The surface covered by this binder, an 84-residue minibinder, lay mostly on the β-strands of its target, an LptA/OstA family protein from Sphingomonas. It offered exposed backbone for strand pairing, a hydrophobic patch alongside, and a short adjoining loop.

Target sequence: MKIALAAVLLALGTSVGTGAGAQTSSGLAGLDTSGPIDVASDSGTLASRDGRAVLNGNVRVVQGNLKLTSDRATITYLTVNGNPQIQRLDASGGVTVTAPTETARSQFAIYDLNKRIITMLGGVVLTRAGGNQVRSQRLVYDLTSGRANVDGGAQGGRVSGRFTVPDRK

Starting binder: DGIMHFPNVPERFINYTEEEFEKQLASLSDEQIEEILRIVREGGLSEEKIAKIEEKIKKAKEKYGSLPPKSDIPLFSIIIFLLN

Predicted complex (target, then binder):
Amino acid sequence: MKIALAAVLLALGTSVGTGAGAQTSSGLAGLDTSGPIDVASDSGTLASRDGRAVLNGNVRVVQGNLKLTSDRATITYLTVNGNPQIQRLDASGGVTVTAPTETARSQFAIYDLNKRIITMLGGVVLTRAGGNQVRSQRLVYDLTSGRANVDGGAQGGRVSGRFTVPDRK
Amino acid sequence: DGIMHFPNVPERFINYTEEEFEKQLASLSDEQIEEILRIVREGGLSEEKIAKIEEKIKKAKEKYGSLPPKSDIPLFSIIIFLLN
Repeated sequence: MKIALAAVLLALGTSVGTGAGAQTSSGLAGLDTSGPIDVASDSGTLASRDGRAVLNGNVRVVQGNLKLTSDRATITYLTVNGNPQIQRLDASGGVTVTAPTETARSQFAIYDLNKRIITMLGGVVLTRAGGNQVRSQRLVYDLTSGRANVDGGAQGGRVSGRFTVPDRK
Repeated sequence: DGIMHFPNVPERFINYTEEEFEKQLASLSDEQIEEILRIVREGGLSEEKIAKIEEKIKKAKEKYGSLPPKSDIPLFSIIIFLLN
């Protein structure tokens, strides 16, 4: 009986704060998120007193080769010397985050532009280009390191996976 | 102040400096300026604040000259800059 679990990133998702070995499979390799952020939606509102812009309907967010879609999003910004500086984007409703080698779906996502972290929450399904899937309640993309970490969230919920087993000789 | 409404939102968020925002103002076409003024009026801005917005745009055009207009402008970001 051979049980081959080839999902290296799942093993990394069970290691809290532990640095991965030299063979870390990064789902975000080649991602460029240092550039401008393009947003589009069916409609939007700007509440300048609150430092918020709300996007409604068919929300699309693109930054380099990172794409996010959802039903709604809220952009939070600060004004620094009169200049708006986007701080975070909160997406909800059928959230999909697409990178070159993987796609993640969830109910909610938070993009913290200062920390360069995307946190996905609620019914997370991460699918990699090889067809491997990981299901969890929380996924944290660290855009600086290029690493994705999955766990069960604050309640210690389950993490599960579906893996493609390569055949051998 | 009130809530400003945008149909069919396209926005490019770039971390502009103050100088880069001023150059964006200098590149606004008359049509784009009228769109900005319409949005802020519909959002309930006072005529005093609208006059300050017009003054900021005029000063930017005086400082840099009228620059070539661009078809895509960061409308949310420009309005936020103008309000501060």

All the structures and binding outcomes described here were computed predictions, and none was measured in an experiment.

In the starting model, two binder strands paired with the target. Binder M4 and F6 made backbone hydrogen bonds to target L46 and G44, while binder V9, E11 and F13 did the same with target S41, V39 and I37. Binder R12 formed a salt bridge with target D38, and the binder's fourth helix laid F76 and I80 against the hydrophobic patch. Each trial mutated the baseline, meaning the best design up to that point, and was compared with it.

Trial 1 combined F76L and I80Q, and the binder ended up with far worse predicted binding. Binder F76 had rested on target A53 and L55, and I80 on target L46, Y77 and P84. The variant could not be placed reliably. Shrinking one hydrophobic side chain and making the other polar probably undermined the helix's packing, although the two effects could not be separated.

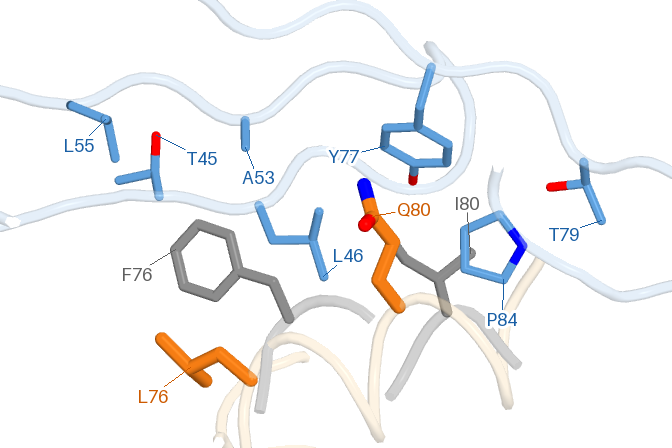
F76L and I80Q laid onto the earlier pose near target L46, A53, L55, Y77 and P84, with old side chains gray, new ones orange and target residues blue. Only one of the repeated predictions is pictured each time, with dashes for its possible hydrogen bonds; the discussion ignores those that don't recur across predictions.

Trial 2 made E11R, and against the baseline its modelled hold on the target was far looser. Binder E11 had both paired with and packed against target V39, whereas the arginine variant had no dependable binding position. Reversing the charge next to binder R12 may have been unfavorable, but E11 had shown no salt bridge to the target that would explain the loss.

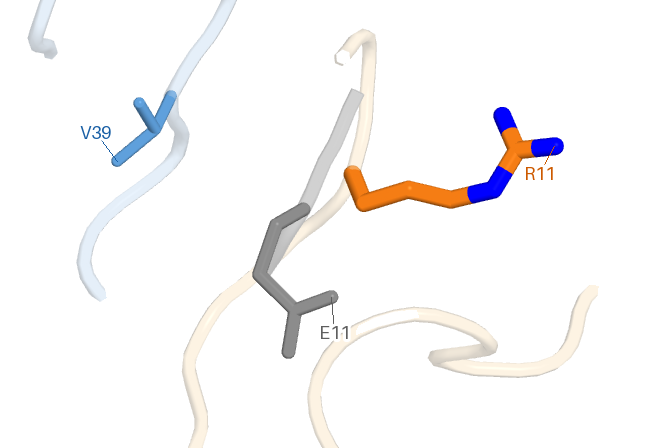
E11R beside target V39.

In trial 3, the predicted effect of M4L on binding was an improvement. Leucine kept methionine's backbone hydrogen bond and packing with target L46, and elsewhere binder F21 gained contact with target G82. The less flexible leucine may simply have fitted the same hydrophobic spot at a lower cost in ordering. M4L was carried forward.

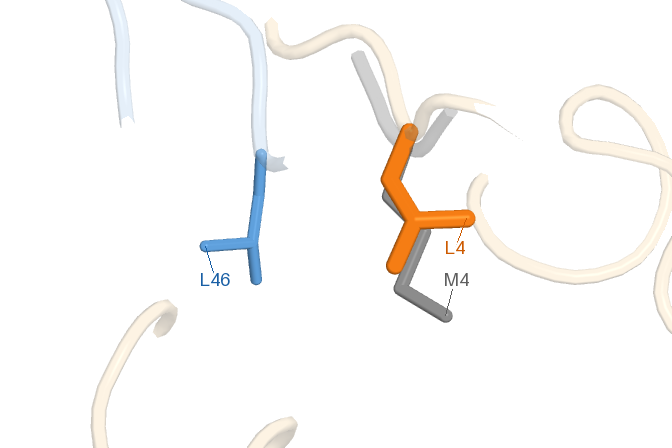
M4L beside target L46.

Trial 4 gave the binder E11A and produced a far weaker predicted hit than the baseline. Position 11 lost its backbone hydrogen bond to target V39 and now only grazed that strand. Binder F6, V9 and R12 also lost their packing on target L46, L55 and P36, respectively, while new contacts formed with target T79 and P84. This suggested that the binder had shifted as a whole.

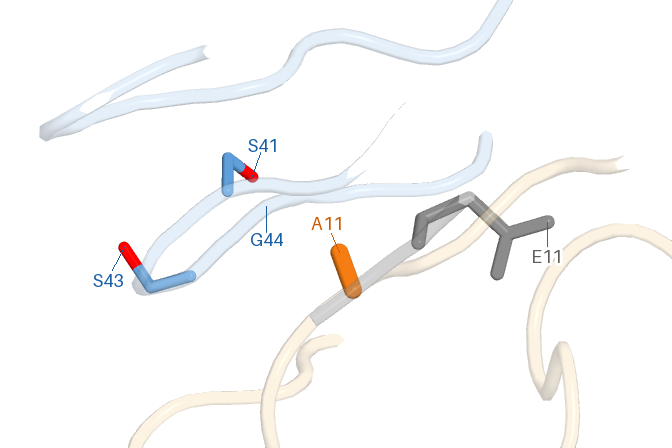
E11A with the old binder laid onto the new pose, near target S41, S43 and G44.

Trial 5 set P10V with F13W against the baseline, and the variant was predicted to bind tighter. Valine, like proline, only brushed target V39. Tryptophan kept the backbone bond to target I37 and the packing on target V39, I75, P84 and I86, and also reached target Y77. Some packing by binder R12, F21 and S77 was lost. Either the larger ring or the removal of a proline from the strand could have helped, and both mutations entered the baseline.

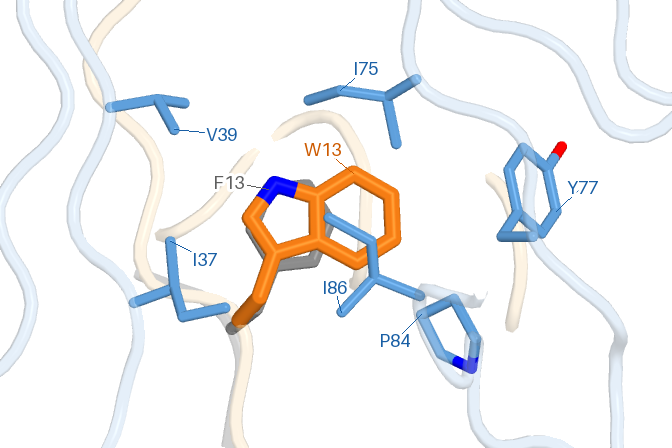
F13W among target I37, V39, I75, Y77, P84 and I86.

As for trial 6, with V10D, W13F and N84Q, the binder ended up binding better in the prediction. The restored phenylalanine gave up target I75 and Y77 but held target V39, P84 and I86. Binder D10 and Q84 stayed at the fringe of the interface. Binder R12 and F21 regained packing on target D38 and G82, binder F76 traded target L55 for L46, and binder V9 and E11 each lost some packing. These mixed changes singled out no one mutation, but the extra reach of tryptophan was evidently dispensable. All three were kept.

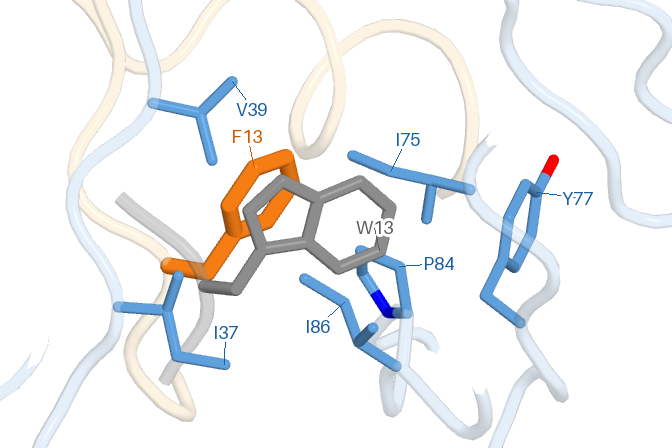
W13F among target I37, V39, I75, Y77, P84 and I86.

Trial 7 brought together G2P, E11A and F21Y, and the computed hold was looser than the baseline's. Position 2 remained peripheral, and A11 kept the backbone bond to target V39. Tyrosine at 21 added a hydrogen bond to target N83 but lost the packing on target G82, while binder D1 gained a salt bridge to target R49. The new polar contacts apparently did not repay whatever the mutations had cost.

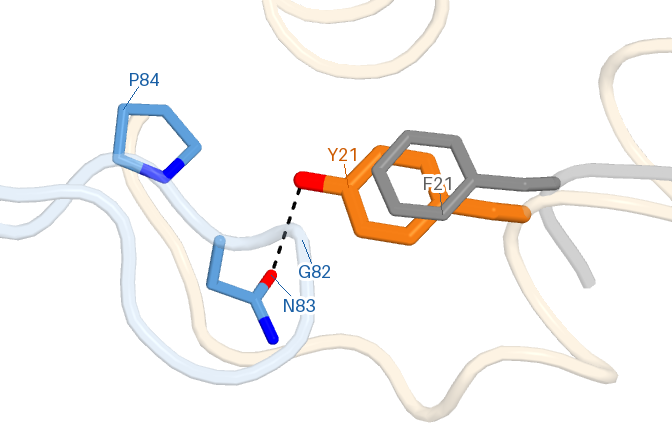
F21Y beside target G82, N83 and P84.

In trial 8, the effect of I14V with F76L was a reduction in predicted binding. Binder I14 had packed against target P36, which valine hardly reached. Binder F76 had covered target L46 and A53, whereas leucine made no consistent contact. Both smaller side chains gave up hydrophobic packing, so either could have contributed.

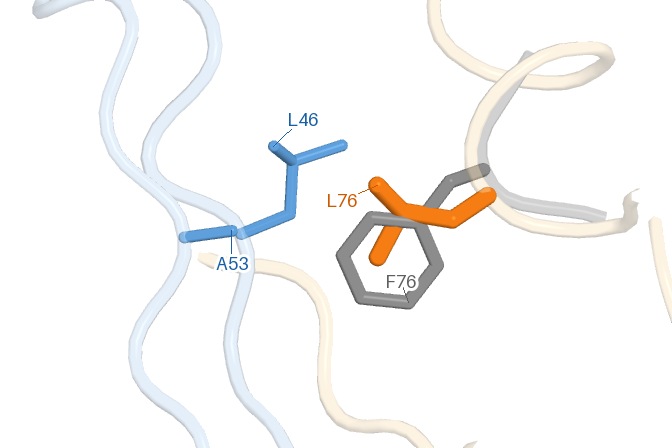
F76L beside target L46 and A53.

Trial 9 tested E11A alone on the current baseline, and it was a weaker predicted hit. The backbone bond to target V39 survived. Binder F21 lost target G82, while binder V9 and Q84 picked up target S43 and T79. The contacts did not explain the loss well. Glutamate may have supported the binder's own strand or its charge balance, which would fit the results with both alanine and arginine.

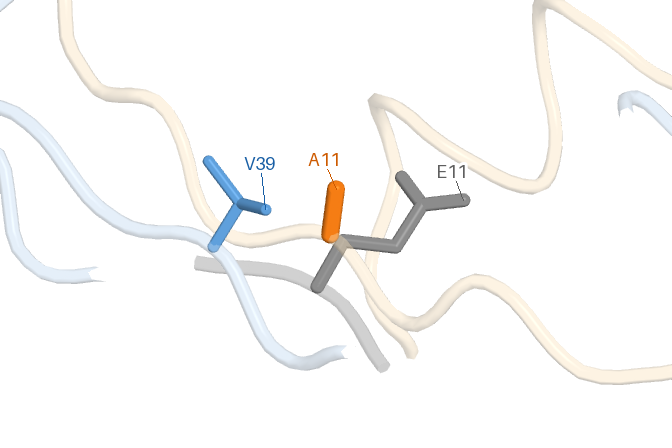
E11A beside target V39.

Trial 10 compared F21Y plus F76L with the baseline, and the variant was expected to bind far more weakly. This time leucine retained target L46 and A53, while the ring at binder position 21 moved from target G82 and N83 to P84. A poorer fit against that target loop was a plausible cause, though this pair alone could not establish it.

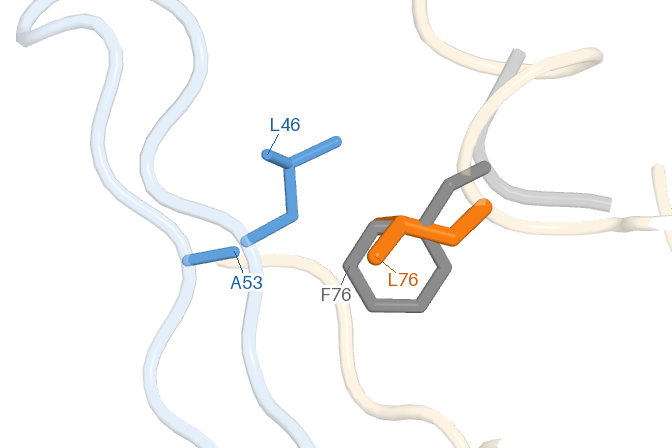
F76L with target L46 and A53.

With E11A and F21Y in trial 11, the binder came out far worse in predicted binding. Binder A11 still paired with target V39, and Y21 again hydrogen-bonded to target N83 while leaving G82. Binder R12 lost its packing on target D38, although binder D1 gained a salt bridge to target R49. Since E11A alone had cost less, the tyrosine appeared to add to the damage, perhaps because its hydroxyl changed how the ring sat.

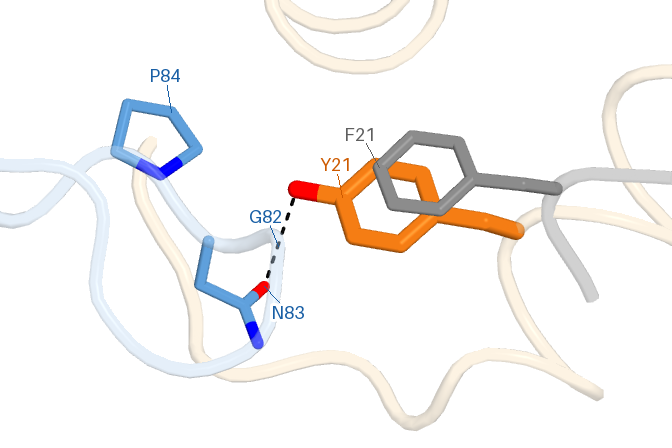
F21Y with target G82, N83 and P84.

Trial 12 introduced G2V and H5L, and judged against the baseline, the modelled grip was far looser. Binder G2 had only skirted target L46 and A47, while H5 had lain against target T45. No reliable complex emerged for the variant. Glycine's flexibility or histidine's fit beside a polar threonine might have mattered, but neither was tested alone.

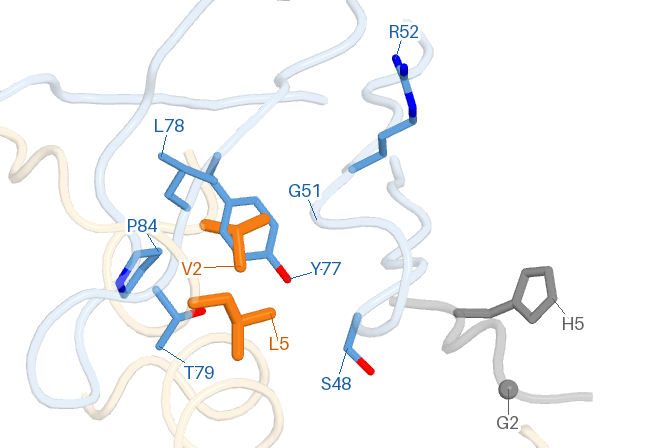
G2V and H5L laid onto the earlier pose, with target S48, G51, R52, Y77 and T79 among the residues drawn.

In trial 13, the combined effect of F6R, V9I and I80V was a large reduction in computed binding. Binder F6 had packed against target G44 and L46, V9 against target V39 and L55, and I80 against target L46, Y77 and P84. The variant's position on the target was left uncertain. Placing a charge on this hydrophobic patch was the obvious suspect, but added bulk at 9 and lost bulk at 80 could also have hurt.

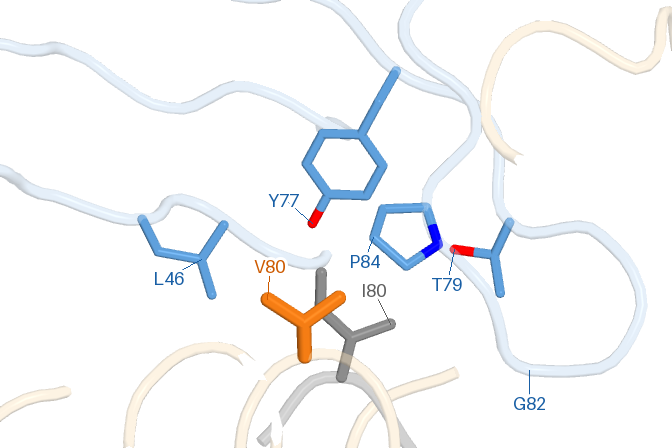
I80V laid onto the earlier pose near target L46, Y77, T79, G82 and P84.

The binder with F76L alone, in trial 14, was a weaker predicted hit than the baseline. Leucine held target L46 but lost A53, suggesting that the phenyl ring spanned the patch more dependably. The drop was smaller than in trial 10, which again implicated the F21Y added there.

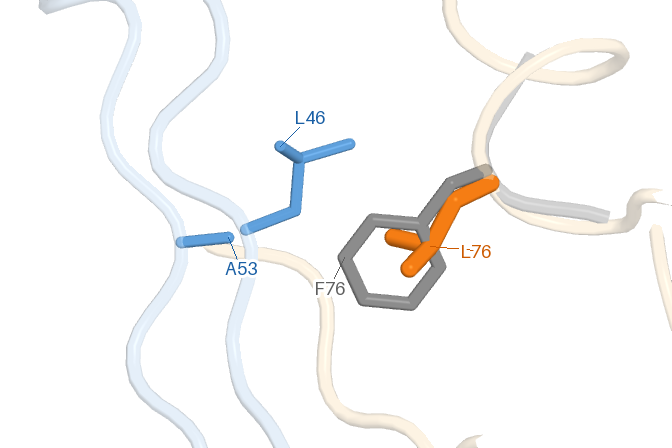
F76L near target L46 and A53.

Trial 15 put G2P with F21Y up against the baseline, and the variant was predicted to bind far more weakly. Binder G2 had been marginal to the interface and F21 had rested on target G82 and N83, but the variant settled into no trustworthy arrangement. The same pair had cost less alongside E11A in trial 7, so the effects were not simply additive, and the contacts did not reveal why.

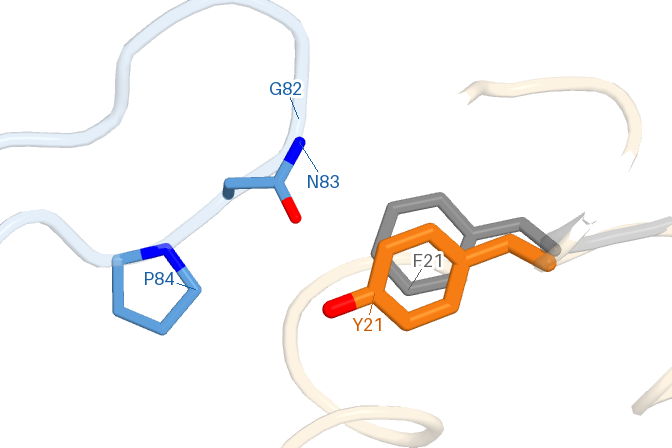
F21Y laid onto the earlier pose beside target G82, N83 and P84.

As for L4V in trial 16, the binder ended up with far worse modelled binding. Valine preserved the backbone hydrogen bond to target L46 but no longer packed against it, and neighboring binder I3 lost target T45. Valine generally suits β-strands, but here it was probably too short to reach the surface that both methionine and leucine had covered.

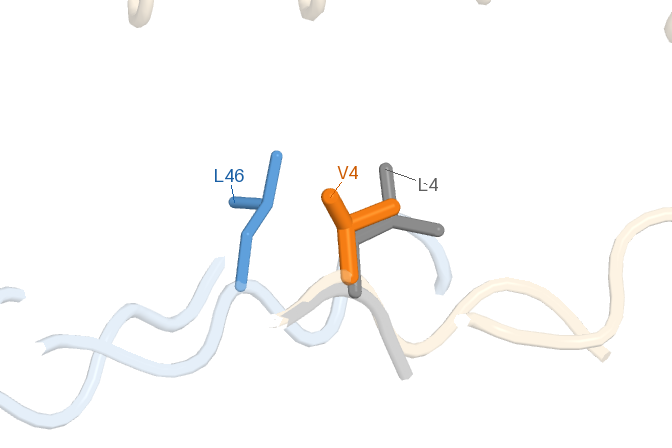
L4V beside target L46.

The best design overall was the one from trial 6, which had a confidently modelled interface and was predicted to bind far better than the start. Its net mutations were M4L, P10D and N84Q, since position 13 had returned to phenylalanine.

Final binder: DGILHFPNVDERFINYTEEEFEKQLASLSDEQIEEILRIVREGGLSEEKIAKIEEKIKKAKEKYGSLPPKSDIPLFSIIIFLLQ

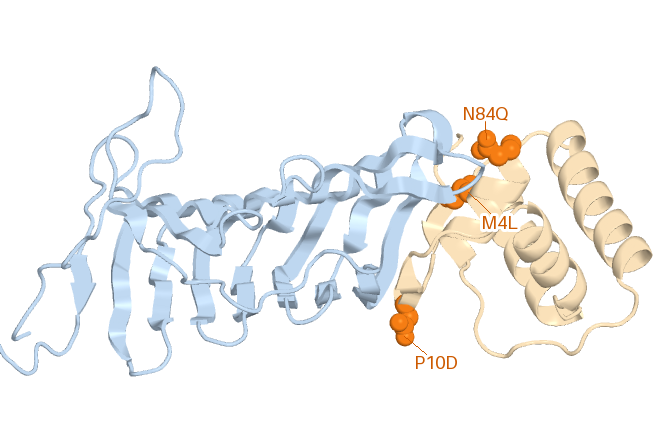
The whole final complex, with the target pale blue, the binder pale orange and the side chains that differ from the start as orange spheres.

The predictions favored a binder that paired its backbone with the target through positions 4, 6, 9, 11 and 13 and covered the adjacent hydrophobic surface with side chains of sufficient reach. The clearest preferences, from single mutations, were leucine at 4 against target L46, phenylalanine at 76 across target L46 and A53, and glutamate at 11. Binder F6, V9 and I80 completed the hydrophobic cover, though they were only mutated in combinations. Position 13 accepted either aromatic ring tried, and the peripheral positions 10 and 84 tolerated substitution. Around this core, the best design kept binder H5 on target T45, R12 salt-bridged to target D38, I14 on target P36, and F21 on target G82 and N83.

The predictions disfavored smaller side chains at 4 and 76, alanine or arginine at 11, and every combination that included tyrosine at 21, a replacement for glycine at 2, or a polar or charged residue at 6 or 80. An extra hydrogen bond or salt bridge at the rim did not rescue any of the variants in that group.